Q: The target here is a DUF2716 domain-containing protein from Actinomycetes, and the sequence may be one domain of it. The binder is a nanobody, numbered sequentially along its chain.

Target: MTLTPCEDPLPADWISLSELPWHRLVTFGPEGYESYARLRLLPDPAHPGESENDVYAEDWRDGQLARLFGLLAAHTATPDDCYFCAWEGLAQGNPPAPAPQVIVPHRRYWLFRGPLADAGNWPESYRLGGAEPAFAWPSDRAWWVTLDVDPHWAGIAGPASLIGYLTADPHLDVVAADPAAPQPAYR

Starting nanobody: DVQLVESGGGLVQPGGSLRLSCAASGDTISRFVNGWYRQAPGKQRELVATILRPFRKIYADSVKGRFTISRDNAKNTVYLQMNSLRPEDTAVYYCNAIRVSPDEPDTNYWGQGTLVTVSS

What sort of surface does this nanobody face?

A: A mixed one. Target residues Trp22, Trp60, Trp87, Leu90 and Val149 offer greasy surface, while Glu132 and Asp150 are acidic and Arg127 is basic. In the starting design, CDR2 covers much of this: Leu52 packs on Val149, Arg53 pairs with Asp150, and Ile58 lies on Leu90 and Ala131. CDR3 sets Val100 on Trp87 and Pro102 on Trp22. Both the structures and the outcomes discussed here are computed, and no experiment has checked them.

Q: The starting design is the first reference. Would the variant with p.Arg56Met in CDR2 and p.Val100Ser in CDR3 outcompete it for the target?

A: No, plausibly it would lose, and by a wide margin. In the reference, Arg56 packs on target Trp60 and Leu147, forms a salt bridge with Glu132 and hydrogen-bonds to the backbone of Asp148. Met56 keeps only the Leu147 contact. Val100 packs on Trp87, which the smaller Ser100 hardly reaches. Lost charge at one position and lost greasy bulk at the other may both matter, but the pair can't be separated. The reference stands.

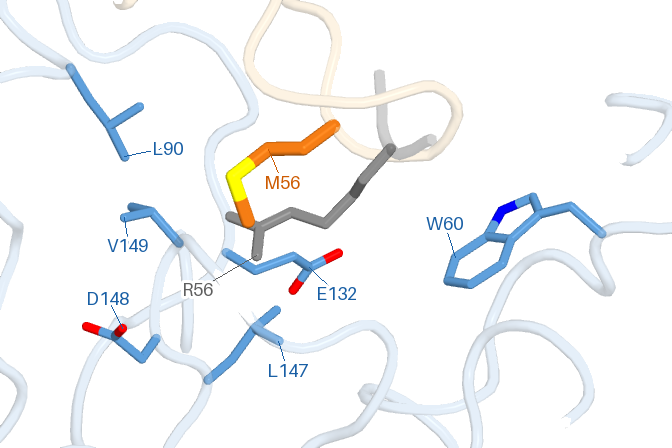
Close-up of p.Arg56Met, with the old side chain in gray, the new one in orange and target residues including Trp60, Glu132 and Leu147 in blue. Each close-up shows one of several predicted models, with close polar atoms joined by dashes; the text follows the consensus of the predictions, so the two can differ.

Q: Would you expect p.Asn34Leu in CDR1 together with p.Pro54Tyr in CDR2 to help this binder engage the target?

A: Yes, the pair is predicted to help, and it becomes the new reference. Residue 34 has no steady target contact before or after. Pro54 packs on target Pro151 and His152; Tyr54 keeps both and adds Leu42, Glu52, Trp60 and Tyr186. Its side chain also hydrogen-bonds to the backbone of Asp150, and its own backbone to Glu52. The larger aromatic side chain probably covers more of this surface, although the share owed to Leu34 is unknown.

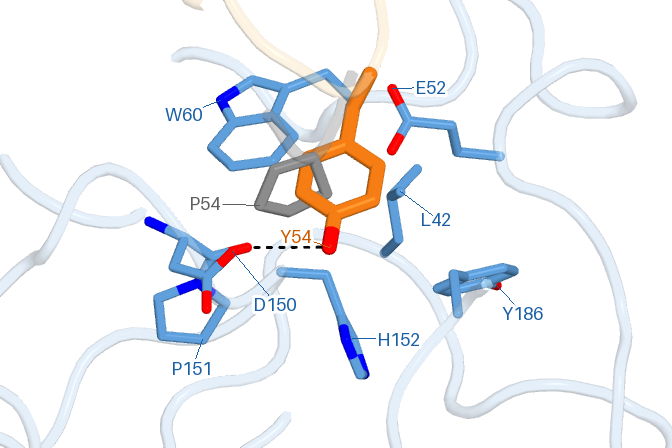
Close-up of p.Pro54Tyr beside target residues Leu42, Trp60, Pro151, His152 and Tyr186.

Q: Give a verdict on p.Tyr54Phe in CDR2 with p.Asp106Glu in CDR3: tighter, looser, or same binding?

A: Tighter, by prediction, so both mutations carry forward into the reference. Phe54 keeps all of Tyr54's packing but loses its hydrogen bonds to Glu52 and the Asp150 backbone. Asp106 has a salt bridge with target Arg107; Glu106 keeps it, hydrogen-bonds to Trp87, and packs on Trp87 and His106. The longer acidic side chain plausibly reaches more of the target, but the two changes aren't tested apart.

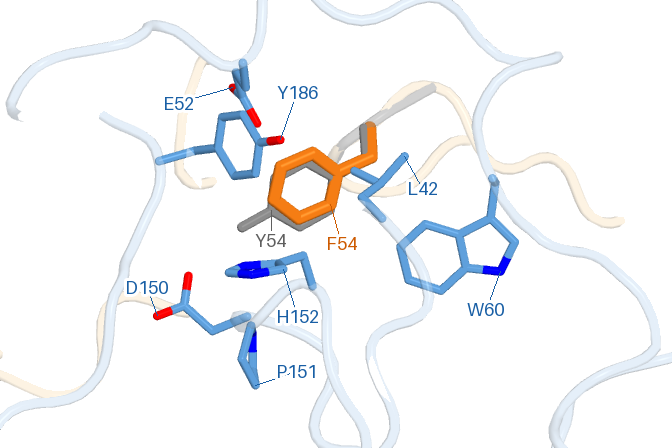
Close-up of p.Tyr54Phe with target residues Leu42, Trp60, Asp150, His152 and Tyr186.

Q: Would the variant with p.Phe54Tyr and p.Arg56Phe, both in CDR2, outcompete the reference?

A: No, it would plausibly lose. Tyr54 keeps the packing of Phe54 and regains the hydrogen bond to the Asp150 backbone. Phe56 still packs on target Trp60 and adds Leu41 and Leu147, but gives up Arg56's salt bridge with Glu132. Elsewhere, Tyr37 and Asn73 lose hydrogen bonds to Gln92 and Glu52. Losing a positive charge opposite Glu132 is a likely cost, though the pair leaves this unproven. The reference is unchanged.

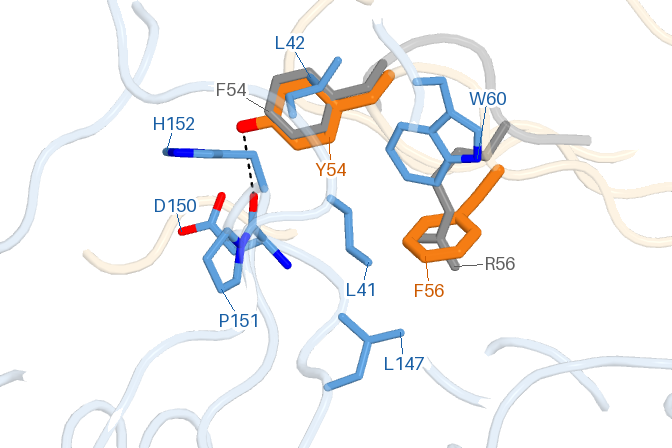
Close-up of p.Phe54Tyr and p.Arg56Phe with target residues Leu41, Trp60, Leu147 and Asp150.

Q: Would you expect p.Thr107Glu, in CDR3, to help engagement?

A: No, engagement seems unaffected in the prediction. Neither Thr107 nor Glu107 makes a steady contact with the target, which probably explains why even a new negative charge matters so little here. The reference keeps Thr107.

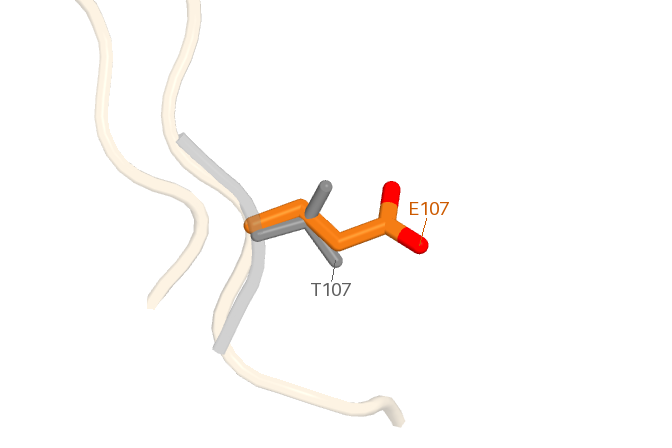
Close-up of p.Thr107Glu, with no target residue close enough to be drawn.

Q: Give a verdict on p.Ser30Thr in CDR1 with p.Ile98Val in CDR3: tighter, looser, or same?

A: Same, as far as the prediction can tell. Ser30 has no steady contact, while Thr30 packs on target Glu52. Ile98 packs on Trp87 and Gly89; the slightly smaller Val98 keeps Trp87 only. Arg53 also gains a hydrogen bond to the backbone of Arg187. These small gains and losses may cancel out. Neither mutation is carried forward.

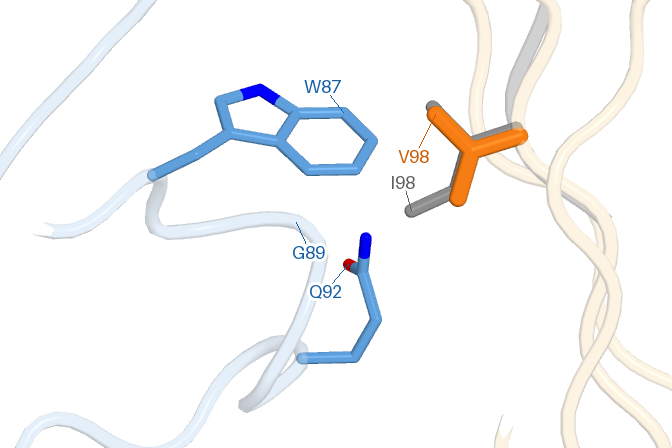
Close-up of p.Ile98Val with target residues Trp87, Gly89 and Gln92.

Q: Would the p.Arg53Phe variant, changed in CDR2 alone, outcompete the reference?

A: No, plausibly it would lose. Arg53 forms salt bridges with target Glu52 and Asp150 and hydrogen-bonds to the backbones of Asp150 and Tyr186. Phe53 packs on Glu52, Val149 and Asp150 but makes none of those polar contacts. With a single mutation, the loss belongs to this position, and the likely reason is that a neutral ring can't pair with two acids. Arg53 stays in the reference.

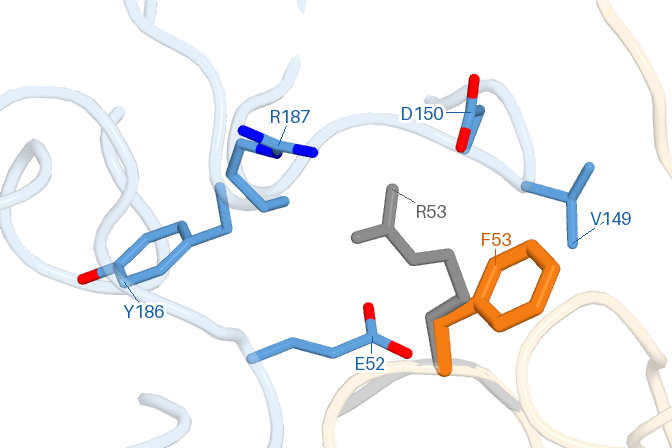
Close-up of p.Arg53Phe with target residues Glu52, Val149, Asp150 and Tyr186.

Q: Would you expect p.Arg56Lys and p.Ile58Asp, both in CDR2, to help the binder engage the target?

A: No, together they should hinder engagement. Lys56 preserves the packing on target Trp60 and the salt bridge with Glu132. Ile58 packs on Leu90 and Ala131, whereas Asp58 trades that for a hydrogen bond to the backbone of Gly130. A charged side chain probably suits this greasy patch poorly, but the test doesn't clear Lys56 of blame. The reference remains as it was.

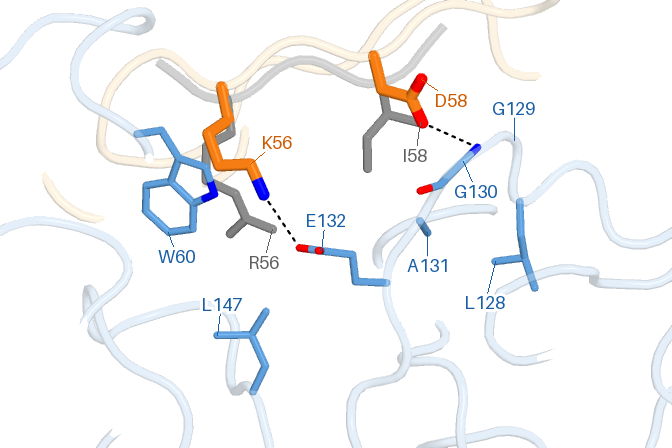
Close-up of p.Arg56Lys and p.Ile58Asp with target residues Trp60, Gly130, Ala131 and Glu132.

Q: Give a verdict on p.Arg31Leu in CDR1 with p.Arg53Lys in CDR2: tighter, looser, or same?

A: Looser, by prediction. Arg31 has a salt bridge with target Asp150, and Leu31 has no steady contact. Lys53 keeps the salt bridge with Asp150 but loses the one with Glu52, along with the hydrogen bonds to the backbones of Asp150 and Tyr186. The shared theme is weaker polar pairing with an acidic area, a plausible reason that can't be divided between the two positions. Both arginines remain in the reference.

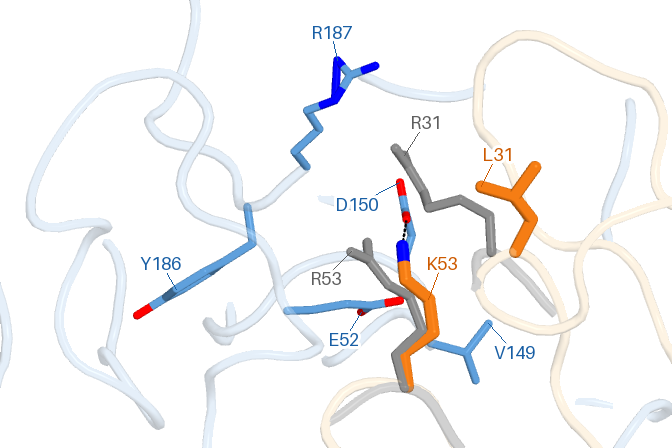
Close-up of p.Arg31Leu and p.Arg53Lys with target residues Glu52, Asp150, Tyr186 and Arg187.

Q: Would the p.Phe54Val variant, another single change in CDR2, outcompete the reference?

A: No, it would plausibly lose. Phe54 packs on target Leu42, Glu52, Trp60, Pro151, His152 and Tyr186. Val54 packs on Glu52 alone, with a hydrogen bond from its backbone to the same residue. Valine is probably too small to cover this surface. Neighboring Phe55 also loses its packing on Asn53 and Ala57. The reference keeps Phe54.

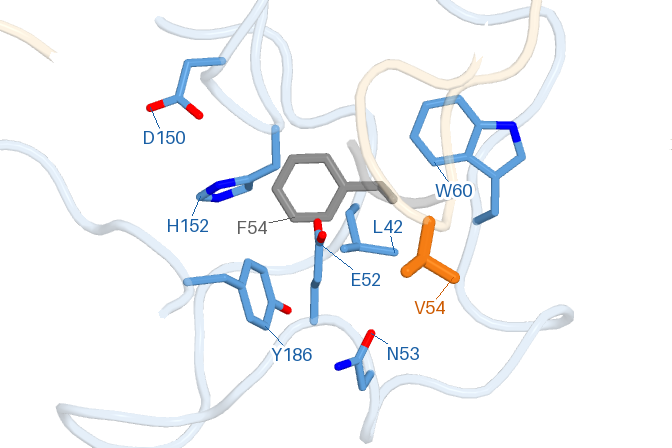
Close-up of p.Phe54Val with target residues Leu42, Glu52, Trp60, His152 and Tyr186.

Q: Would you expect p.Phe54Trp in CDR2 with p.Val100Ile in CDR3 to help engagement?

A: No, the pair should hinder it. Trp54 keeps every packing contact of Phe54 and adds hydrogen bonds to the backbones of target Asp150 and Pro151. Ile100 still packs on Trp87 and Val149 but loses the backbone hydrogen bond to Arg107. Arg53 also loses its packing on Asp150 and its hydrogen bond to the Tyr186 backbone. Extra bulk may disturb the neighbors, but which mutation is responsible stays open. The reference is retained.

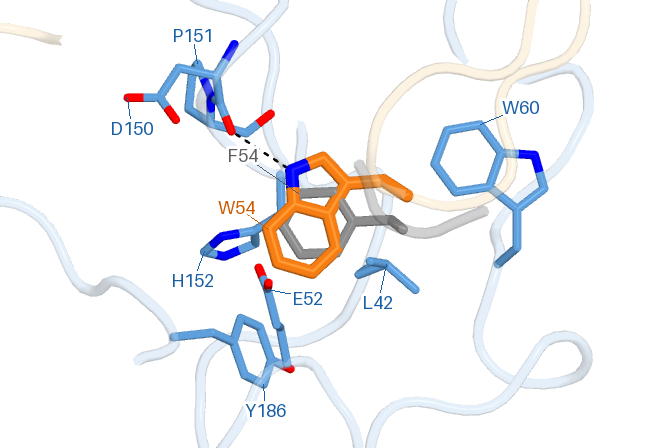
Close-up of p.Phe54Trp with target residues Leu42, Trp60, Asp150, Pro151 and Tyr186.

Q: Give a verdict on p.Arg31Phe in CDR1 with p.Phe55Tyr in CDR2: tighter, looser, or same?

A: Same, by prediction. Phe31 swaps the salt bridge with target Asp150 for packing on Arg187. Tyr55 keeps Phe55's packing on Val55 and Ala57 but drops Asn53. Tyrosine resembles phenylalanine in size and aromaticity, which may explain why position 55 tolerates it. The reference doesn't change.

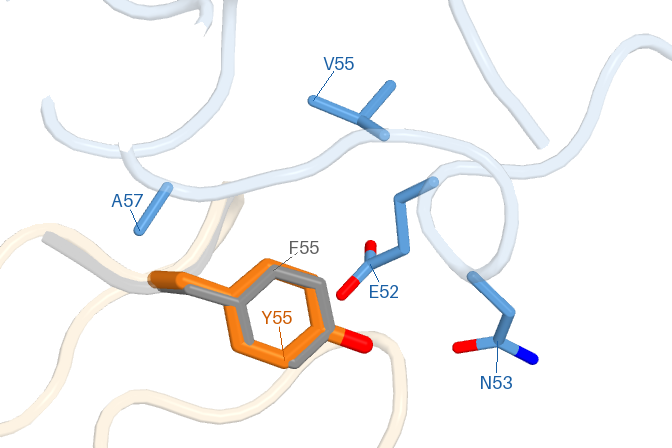
Close-up of p.Phe55Tyr with target residues Asn53, Val55 and Ala57.

Q: Would the variant with p.Arg53Asn in CDR2 and p.Glu106Asp in CDR3 outcompete the reference?

A: No, plausibly it would lose. Asn53 has one hydrogen bond, to the backbone of target Val149, in place of Arg53's salt bridges with Glu52 and Asp150. Asp106 keeps the salt bridge with Arg107 but loses the hydrogen bond to Trp87 and the packing on Trp87 and His106. Both new side chains are shorter, a likely handicap, though their separate costs are unknown. The reference holds.

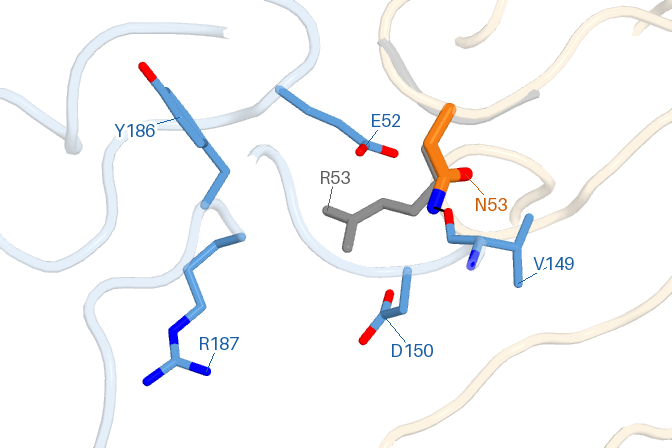
Close-up of p.Arg53Asn with target residues Glu52, Val149, Asp150 and Tyr186.

Q: Would you expect p.Ser30Ala in CDR1 with p.Glu106Leu in CDR3 to help the binder engage the target?

A: No, it should hinder engagement severely. Ala30 only grazes target Glu52, where Ser30 had no steady contact. Leu106 still packs on Trp87 but loses the hydrogen bond to it, the packing on His106 and the salt bridge with Arg107. Arg31 also loses its salt bridge with Asp150. Removing the negative charge opposite Arg107 is a plausible cause, but the pair doesn't prove it. The reference keeps Glu106.

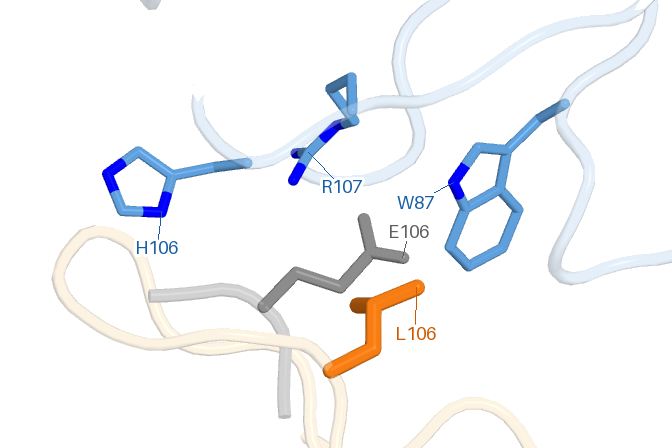
Close-up of p.Glu106Leu with target residues Trp87, His106 and Arg107.

Q: Give a verdict on p.Pro102Ile, a lone change in CDR3: tighter, looser, or same?

A: Tighter, by prediction, and Ile102 joins the reference. Pro102 packs on target His23 in the reference. Ile102 packs instead on Trp22, Thr27 and Asp150, and its backbone hydrogen-bonds to Asp150. The gain belongs to this single mutation, probably because the larger greasy side chain finds more surface to cover. Arg31 now packs on Arg187, Leu47 packs on Ala91, and Tyr37 hydrogen-bonds to Gln92.

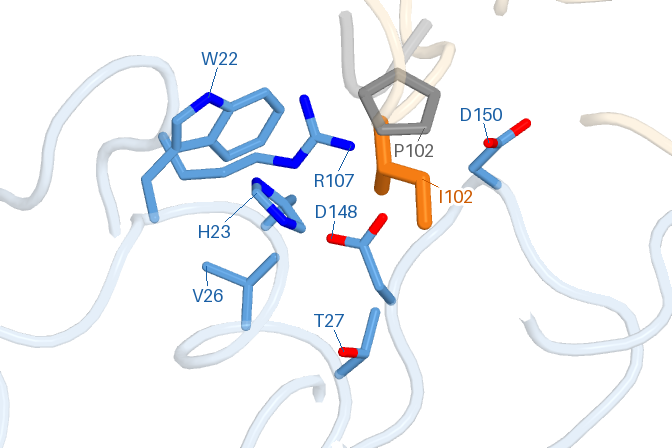
Close-up of p.Pro102Ile with target residues Trp22, His23, Thr27 and Asp150.

Q: Would the variant with p.Phe54Ile in CDR2 and p.Thr107Lys in CDR3 outcompete this reference?

A: No, plausibly it would lose by a wide margin. Ile54 keeps Phe54's packing on target Leu42, Glu52, Trp60, His152 and Tyr186, and Lys107, like Thr107, has no steady contact. Arg31, Tyr37 and Leu47 do lose the contacts gained with Ile102. The contacts at the mutated positions don't explain so large a drop; losing the aromatic ring is one possibility. The reference stays.

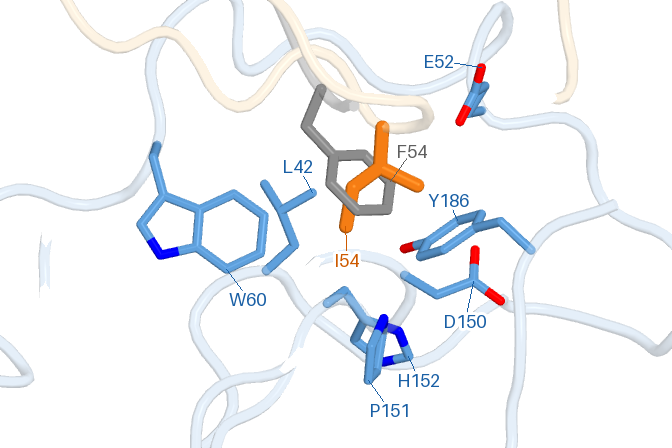
Close-up of p.Phe54Ile with target residues Leu42, Glu52, Trp60, His152 and Tyr186.

Q: Would you expect p.Arg56Asn in CDR2 with p.Val100Trp in CDR3 to help engagement?

A: No, the pair should hinder it strongly. Asn56 still packs on target Trp60 but loses the salt bridge with Glu132. Trp100 keeps Val100's packing on Trp87 and Val149 and its backbone hydrogen bond to Arg107, and adds Asp150. Elsewhere, Glu46 loses its salt bridge with Arg127. Missing charge at 56 and excess bulk at 100 are both plausible causes, left unseparated. The reference is kept.

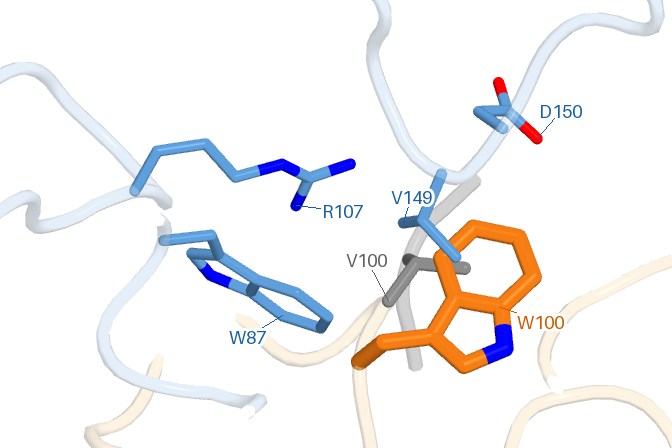
Close-up of p.Val100Trp with target residues Trp87, Arg107, Val149 and Asp150.

Q: Which design is the overall best, then?

A: The reference that gained p.Pro102Ile. Relative to the start it carries Leu34, Phe54, Ile102 and Glu106, and it is predicted to bind far better than the starting design.

Final nanobody: DVQLVESGGGLVQPGGSLRLSCAASGDTISRFVLGWYRQAPGKQRELVATILRFFRKIYADSVKGRFTISRDNAKNTVYLQMNSLRPEDTAVYYCNAIRVSIDEPETNYWGQGTLVTVSS

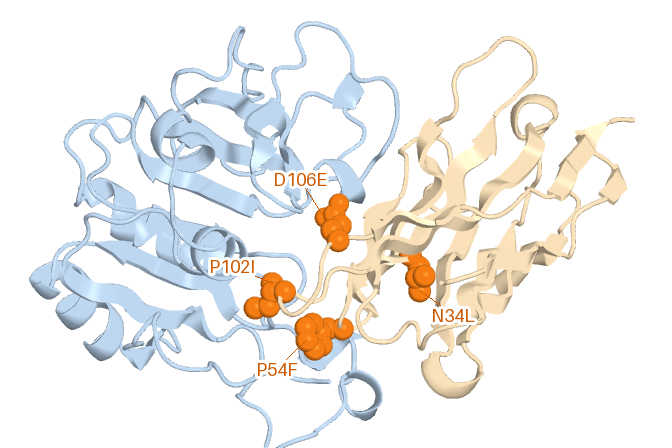
The whole final complex, with the target in pale blue, the binder in pale orange and the side chains that differ from the start as orange spheres.

Q: What does this target want from a binder?

A: The predictions favor a large aromatic side chain at binder position 54, over target Leu42, Trp60, His152 and Tyr186. Phenylalanine serves best so far; valine alone is too little, while isoleucine and tryptophan appear only in losing pairs.

They favor arginine at 53, facing Glu52 and Asp150. Phenylalanine there loses on its own, and lysine and asparagine lose in pairs. Position 56 seems to want a positive charge near Glu132: methionine, phenylalanine and asparagine all sit in losing pairs, and lysine's own effect is unresolved.

In CDR3, isoleucine at 102 is a clear predicted gain over proline, reaching Trp22 and Thr27. Glutamate at 106 suits Arg107 and Trp87, with more doubt because it was always tested in company. Valine at 100 is best left alone, since serine, isoleucine and tryptophan all come in losing pairs. Ile58 also looks worth keeping on its greasy patch.

Avoid giving up charges that face opposite charges, or placing a charge on greasy surface. Don't simply count contacts either: Trp54 and Trp100 both add some, yet their variants are predicted to lose. Position 107 accepts glutamate but offers little to gain.